Minibinder edits against FliT

The binder covers a long, mostly helical face of flagellar protein FliT from a Rhodocyclaceae bacterium, where hydrophobic side chains lie among charged and polar ones. Every structure here is computed, and each binding outcome is judged from the modelled interface, not measured.

Target: MPGSDLLHRFEDMATVSRRMVEAAQANAWDELLSLNDDLVRQREAIAALPPTGAAQLPIPQQARIGTLIREMQGHDHRIREVVGPMRDSLRDLLARKDRSLDLDRTYGAFRQSR

Starting binder, 65 residues forming two helices and a connecting loop: MKMKREERLEYLIRESERLDRKTEEIMEANPNPTFSEYVDIADFILEAFQLFARFVRKEMEEEEE

Co-folded model of the target and the binder:
């Protein structure tokens, strides 16, 4: 019972972090920010559990939590890899905006002038 | 601009790596972490995601200007 509460909290936290990776991959930035708020709530739920210590956790449950922790570290790494380069690419495109405007003038982009 | 985009990205990467190391230190030193150590690990993981959320929020604000 007490060990399964901690495991359940870590499972919920890992689920939220996985959805954050999916949001980043889909460029759903508003959803990513909303999921971060959910992640805060999941961490608070862990901190609200009675501090009985991990010594009473069955070994399989301790191993499962370790797996979830490694998964969430992986999710963090994946988000950095997906979003960081995409932001750098966008910055490069914005820095070349003057060149893009020249192309728009060539095509007469009446609906997209602003 | 108070802080350049490159500086914010460098800070994010550096702090995320620091948080990864703190988590690894606990798991390597304690194959059976205490409850307090599990809470600490949850905090490190959350902080890494919050660093990224702040980076994204700032980028969105600057693009709207």
């Amino acid at each position: 019972m007490p060990g399964s509460d901690l495991l359940h909290r870590f499972e919920d936290m890992a689920t939220v972090s996985r959805r954050m990776v999916e949001a980043a991959q889909a460029n759903a930035w508003d959803e990513l920010l909303s999921l971060n708020d959910d992640l805060v709530r999941q961490r608070e739920a862990i901190a609200a559990l009675p501090p009985t210590g991990a010594a009473q956790l069955p070994i399989p449950q301790q191993a499962r939590i370790g797996t979830l922790i490694r998964e969430m570290q992986g999710h963090d790494h994946r988000i950095r890899e997906v979003v960081g380069p995409m932001r750098d690419s966008l910055r490069d495109l914005l820095a070349r905006k003057d060149r893009s405007l020249d192309l728009d003038r060539t095509y007469g982009a009446f609906r997209q002038s602003r | 601009m108070k802080m350049k985009r490159e500086e914010r990205l460098e800070y994010l990467i550096r702090e995320s790596e620091r948080l990864d190391r703190k988590t690894e230190e606990i798991m390597e030193a304690n194959p059976n972490p205490t409850f307090s150590e599990y809470v600490d690990i949850a905090d490190f993981i959350l902080e890494a995601f919050q660093l990224f959320a702040r980076f994204v929020r700032k980028e969105m604000e600057e693009e709207e200007e």

Each round edits the template, the best binder so far, and is compared with it. Edited residues are always the binder's, and the partners they touch are the target's.

1. E6Q+I13Q+P33N changes two residues that graze target R91 and R80, respectively, and a loop proline with no lasting partner. Predicted binding is about the same. Q13 still only brushes R80 and N33 brushes Q62, so the new amides seem to add little.

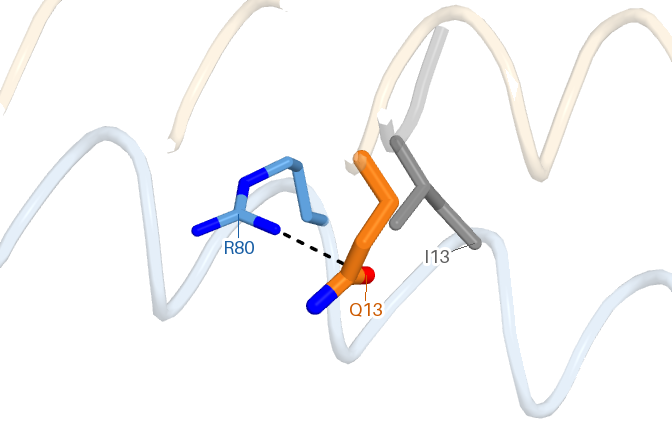
I13Q beside target R80, with the old side chain gray, the new one orange and target residues blue. Dashes in these pictures mark polar contacts in a single prediction; only those that persist from model to model count as bonds in the text.

2. R5F+E64A replaces two charged residues, neither in steady contact with the target. This design is predicted to bind more tightly and becomes the template. F5 lies against target V83 and R87, A64 stays clear, and binder F55 picks up M86. Trading a positive charge near R87 for a ring that can cover nonpolar surface plausibly explains the gain, though neither edit is tested alone.

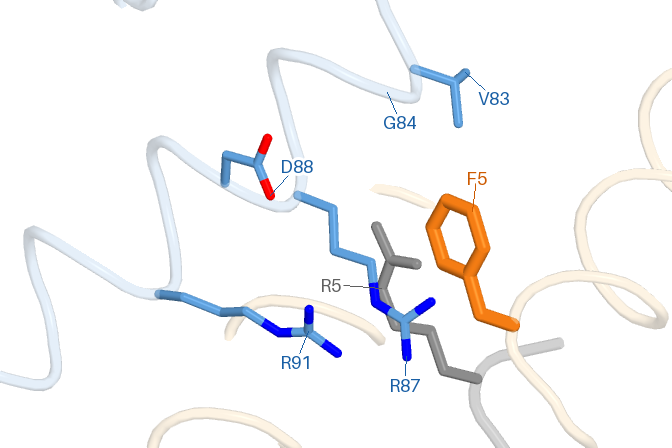
R5F with target V83, G84 and R87.

3. F49M+F52R+E59K alters the second helix. F49 fills a pocket of target S17, M20, L39, H75, D76 and I79, F52 touches L32 and I79, and E59 grazes L90. The combination is expected to hurt. The pose shifts: M49 retains only the S17, M20 and L39 side, R52 pairs with D76, and K59 has no partner. The salt bridge apparently cannot replace the packing of two rings.

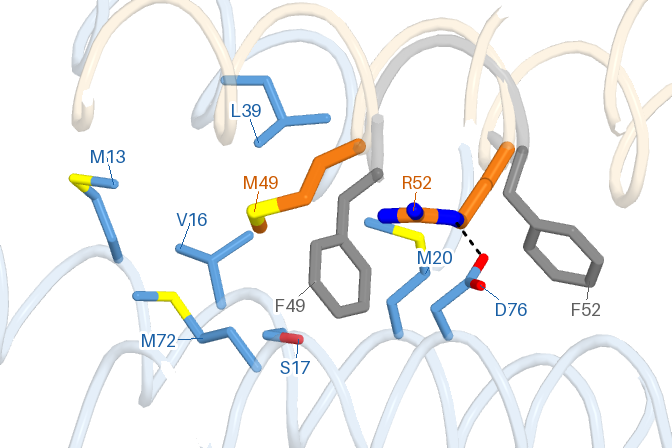
F49M+F52R with target S17, M20, L39 and D76, the old binder overlaid on the new pose.

4. In I13H+E24D+F52I, the outgoing residues respectively skim target R80, form a salt bridge with R70, and touch L32 and I79. Tighter binding is predicted, and all three edits enter the template. H13 hydrogen-bonds to R80, D24 exchanges the salt bridge for a hydrogen bond to Q73, and I52 meets D76, I79 and R80. A closer fit around R80 from both helices may be responsible.

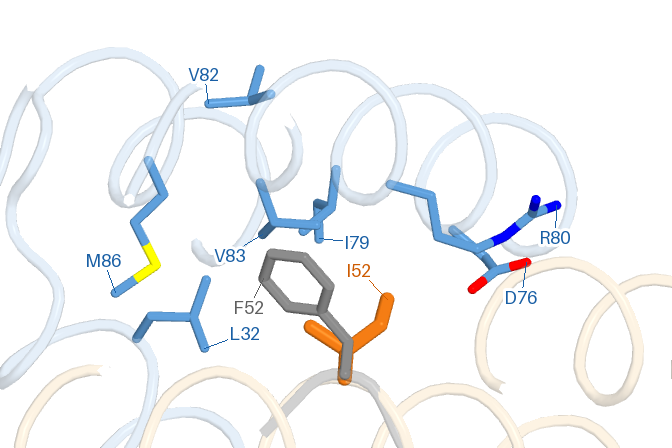
F52I with target L32, D76, I79 and R80.

5. E17D+F35H+Q50S edits a glutamate grazing target R80, a ring against L6 and L49, and a glutamine skimming N36 and V40. The prediction hardly moves. D17 gains a salt bridge to R80, H35 touches L49 and P51, and S50 brushes N36. The new ion pair may be too exposed to add much.

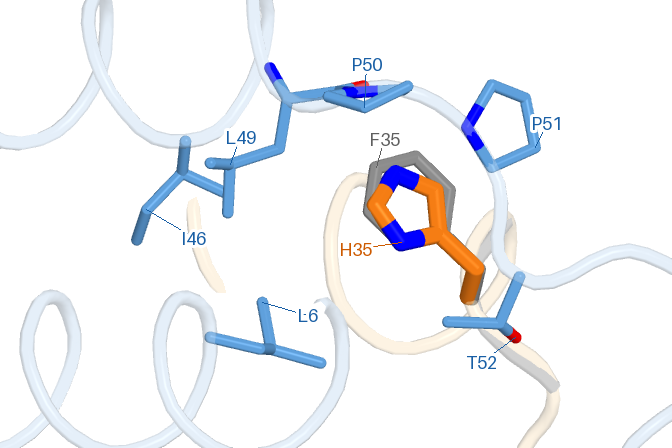
F35H with target L6, L49 and P51.

6. F35W+F49R+E63R replaces the ring on target L6 and L49, the ring in the M20 pocket, and a glutamate against L90 and R91. No clear change in binding is expected. W35 adds P51, while R63 makes only glancing contacts. R49 keeps M20, L39 and I79, hydrogen-bonds to S17 and the M72 backbone, and pairs with D76. These polar partners probably offset the cost of enclosing a charge.

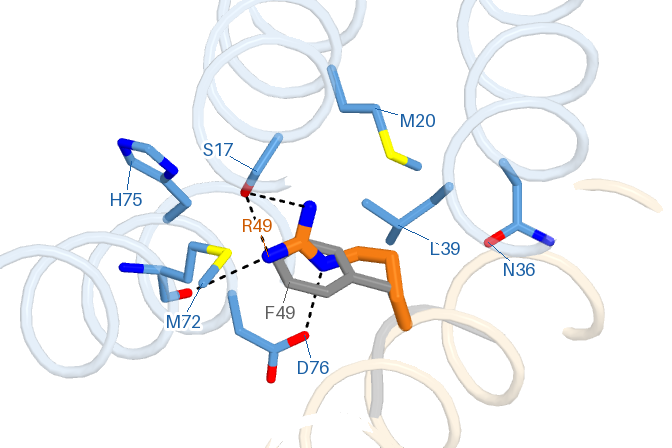
F49R with target S17, M20, M72 and D76, the old binder overlaid on the new pose.

7. P33L+L46A+E63A changes a proline grazing target Q62, a leucine against L39, V40 and R43, and the glutamate at L90 and R91. The set is expected to help, and it is carried forward. A46 retains only R43, while L33 and A63 touch the target lightly. Elsewhere, binder D24 regains R70 and binder M27 reaches G66 and R70. Less bulk at 46 might let the helices settle, but the edited residues' own contacts do not explain the gain.

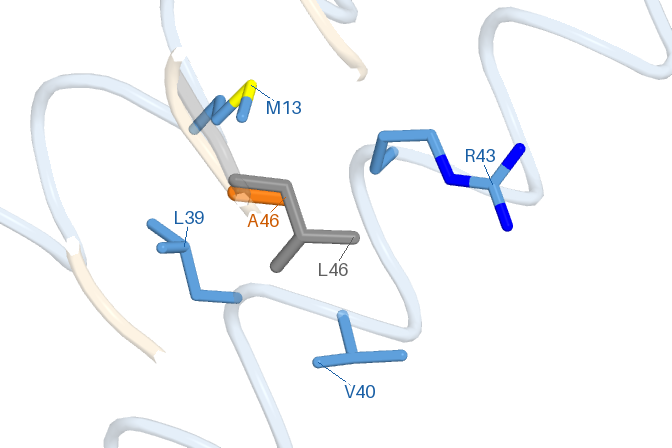
L46A with target L39, V40 and R43.

8. R8S+A48R+A53S replaces an arginine near the like charge of target R87, an alanine skimming D76, and an alanine against N36. The result is predicted to bind more weakly, even though R48 pairs with D76 and S53 hydrogen-bonds to N36. S8 loses contact. R48 also brings positive charge close to target R80, which loses its salt bridge with binder D20, so repulsion is a plausible cause.

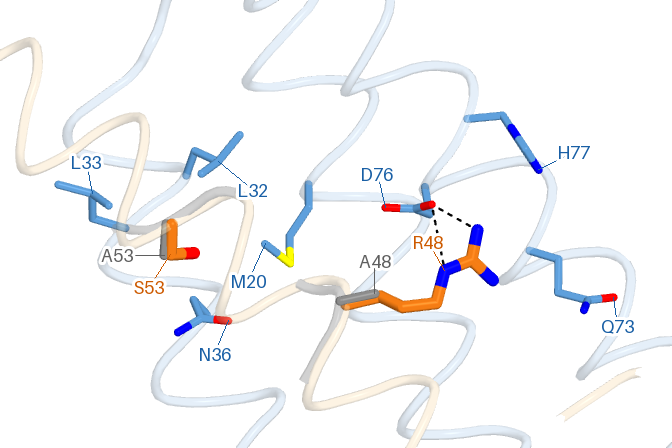
A53S+A48R with target N36, Q73 and D76.

9. F49Q+E62S removes the pocket-filling ring and a salt bridge to target R87. Binding is predicted to hold steady. Q49 still reaches M20, L39 and D76, while S62 has no partner. The partly polar pocket seems to accommodate an amide, and the ion pair looks dispensable.

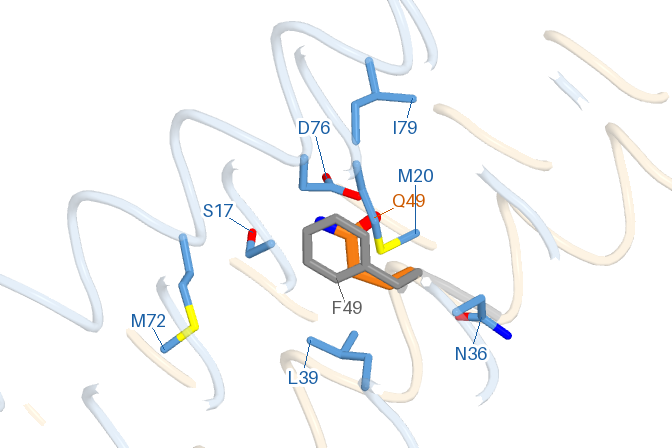
F49Q with target M20, L39 and D76.

10. A53T+E59Y+M60R edits an alanine on target N36, a glutamate touching M86 and paired with R87, and a methionine against W29. The modelled affinity stays level. T53 adds L33, Y59 keeps M86, and R60 retains W29 while pairing with D30. Binder positions 59 and 62 both lose salt bridges to R87, so gains and losses may cancel.

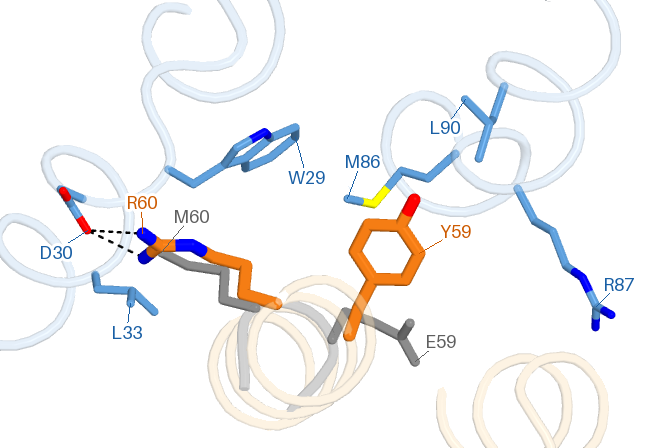
M60R+E59Y with target W29, D30, M86 and R87.

11. L12Q+V56S+M60I changes a leucine against target R80, a valine among W29, L33 and M86, and the methionine on W29. Weaker binding is predicted. I60 touches W29 and L90, but Q12 loses contact and S56 only skims W29 and V83. Target R80 also loses its bonds to binder H13 and D20. Making two nonpolar contact residues polar is the likely cost.

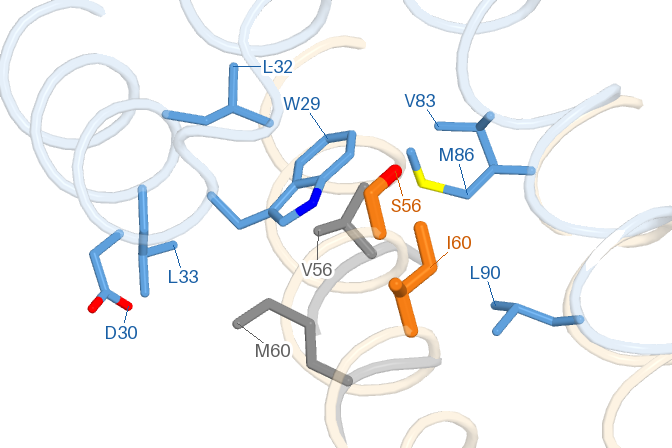
V56S+M60I with target W29, L33, M86 and L90.

12. I41L+Q50G+M60L replaces residues resting on target I69, V40 and W29, respectively. Expected binding is essentially unchanged. Both leucines keep those partners, consistent with their similar hydrophobic character, while G50 only brushes N36. The salt bridge from binder D20 to target R80 disappears here too, so its loss alone need not lower the prediction.

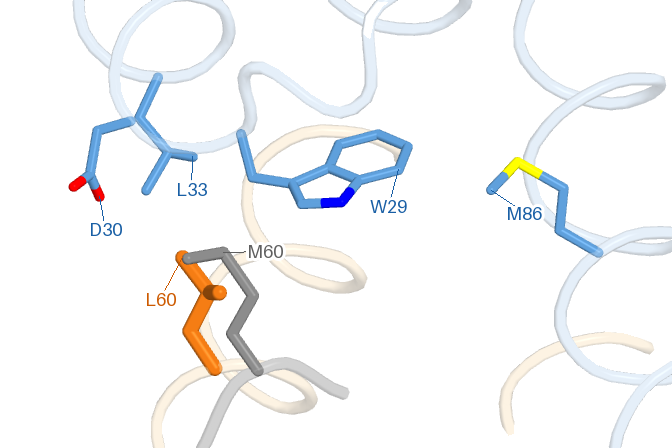
M60L with target W29.

13. In F35D+D43Y+Q50M, the original ring touches target L49, P51 and A54, the aspartate pairs with R43, and the glutamine meets V40. The edits are expected neither to help nor to hurt. D35 hydrogen-bonds to the backbone of target T52, G53 and A54, Y43 only grazes R43, and M50 keeps V40. The loop's accessible backbone appears to offer a polar alternative to ring packing.

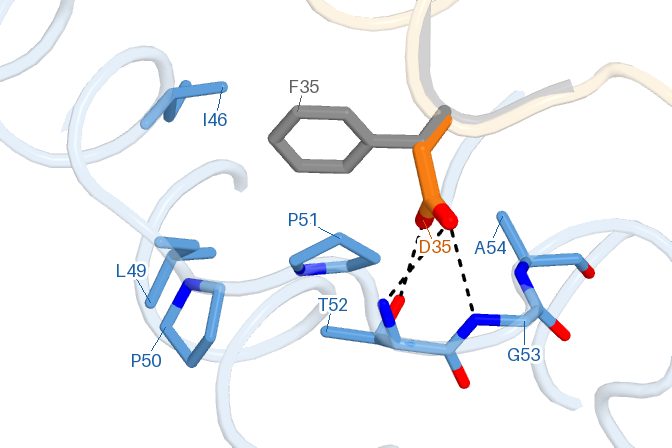
F35D with target P51, T52, G53 and A54.

14. M27S+A48Y+V56L edits a methionine across target G66, I69 and R70, the alanine near D76, and the valine among W29, L33 and M86. This variant is predicted to bind far more weakly. S27 loses contact, Y48 hydrogen-bonds to R80 and the D76 backbone, and L56 keeps W29 but trades L33 and M86 for L32. Extra bulk at 48 and 56 may disturb the fit, though blame cannot be assigned to one edit.

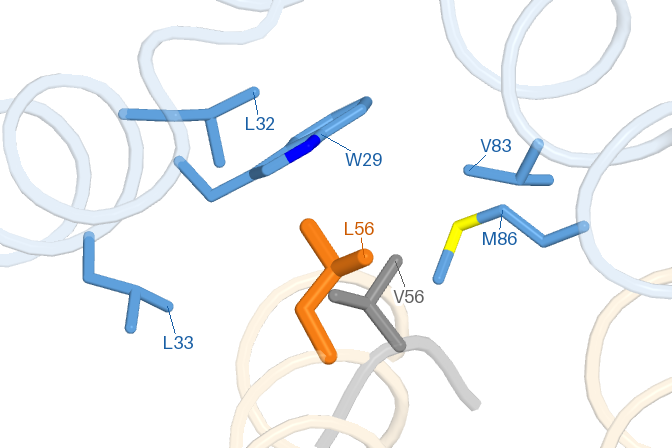
V56L with target W29, L32, L33 and M86.

15. D20L+M27A+E59T replaces an aspartate paired with target R80 but near acidic D76, the methionine over I69, and the glutamate at M86 and R87. Predicted binding remains comparable. L20 lies against Q73 and D76, A27 loses contact, and T59 grazes L90. Binder E17 and E6 take over the salt bridges to R80 and R87, perhaps compensating. Shortening M27 is therefore unlikely to explain round 14 by itself.

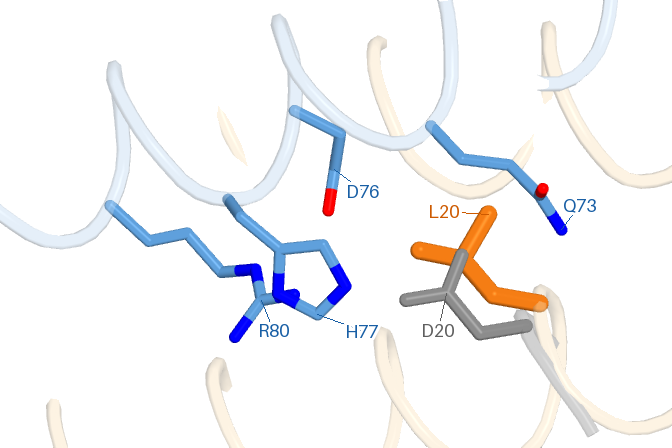
D20L with target Q73, D76 and R80.

16. F5Y+N32Q+A53N changes the ring on target R87, an asparagine hydrogen-bonded to Q62, and the alanine on N36. Little difference in binding is predicted. Y5 keeps R87 and hydrogen-bonds to the G84 backbone, Q32 touches Q62 without the hydrogen bond, and N53 adds L33. One hydrogen bond may simply balance the other.

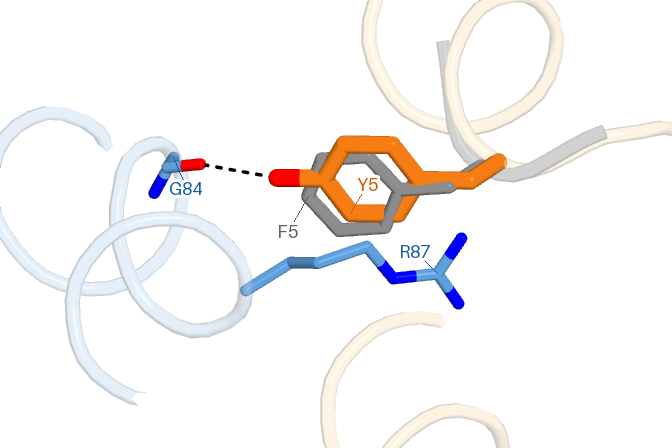
F5Y with target G84 and R87.

The best design is the template from round 7, carrying R5F+I13H+E24D+P33L+L46A+F52I+E63A+E64A. It has a confidently modelled interface and is predicted to bind far more tightly than the start.

Final binder: MKMKFEERLEYLHRESERLDRKTDEIMEANPNLTFSEYVDIADFIAEAFQLIARFVRKEMEEAAE

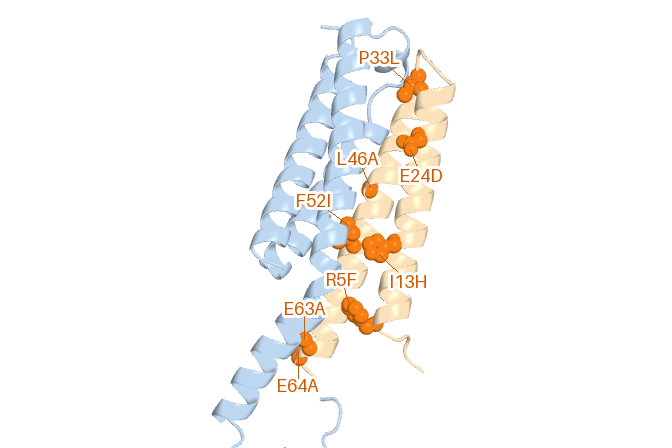
The final complex, with the target pale blue, the binder pale orange and side chains that differ from the start as orange spheres.

The predictions favor a largely nonpolar second helix, though no edit is tested alone. Binder Y38, I41, A42 and I45 cover the target patch around F10, M13 and I69, with only I41 ever varied. Binder I52 suits target I79 and R80, V56 suits the W29 patch, and alanine suffices at 46. On the first helix, the favored residues are an aromatic at 5 against target R87, and L12 and H13 against R80.

Binder position 49 accepts phenylalanine, or arginine or glutamine reaching target D76, and positions 35, 50, 53 and 60 tolerate varied chemistry. Added salt bridges do not reliably improve predicted binding. The substitutions to avoid, each seen only alongside other edits, are large side chains at binder 48, serine or leucine at 56, glutamine at 12, and methionine at 49 combined with arginine at 52.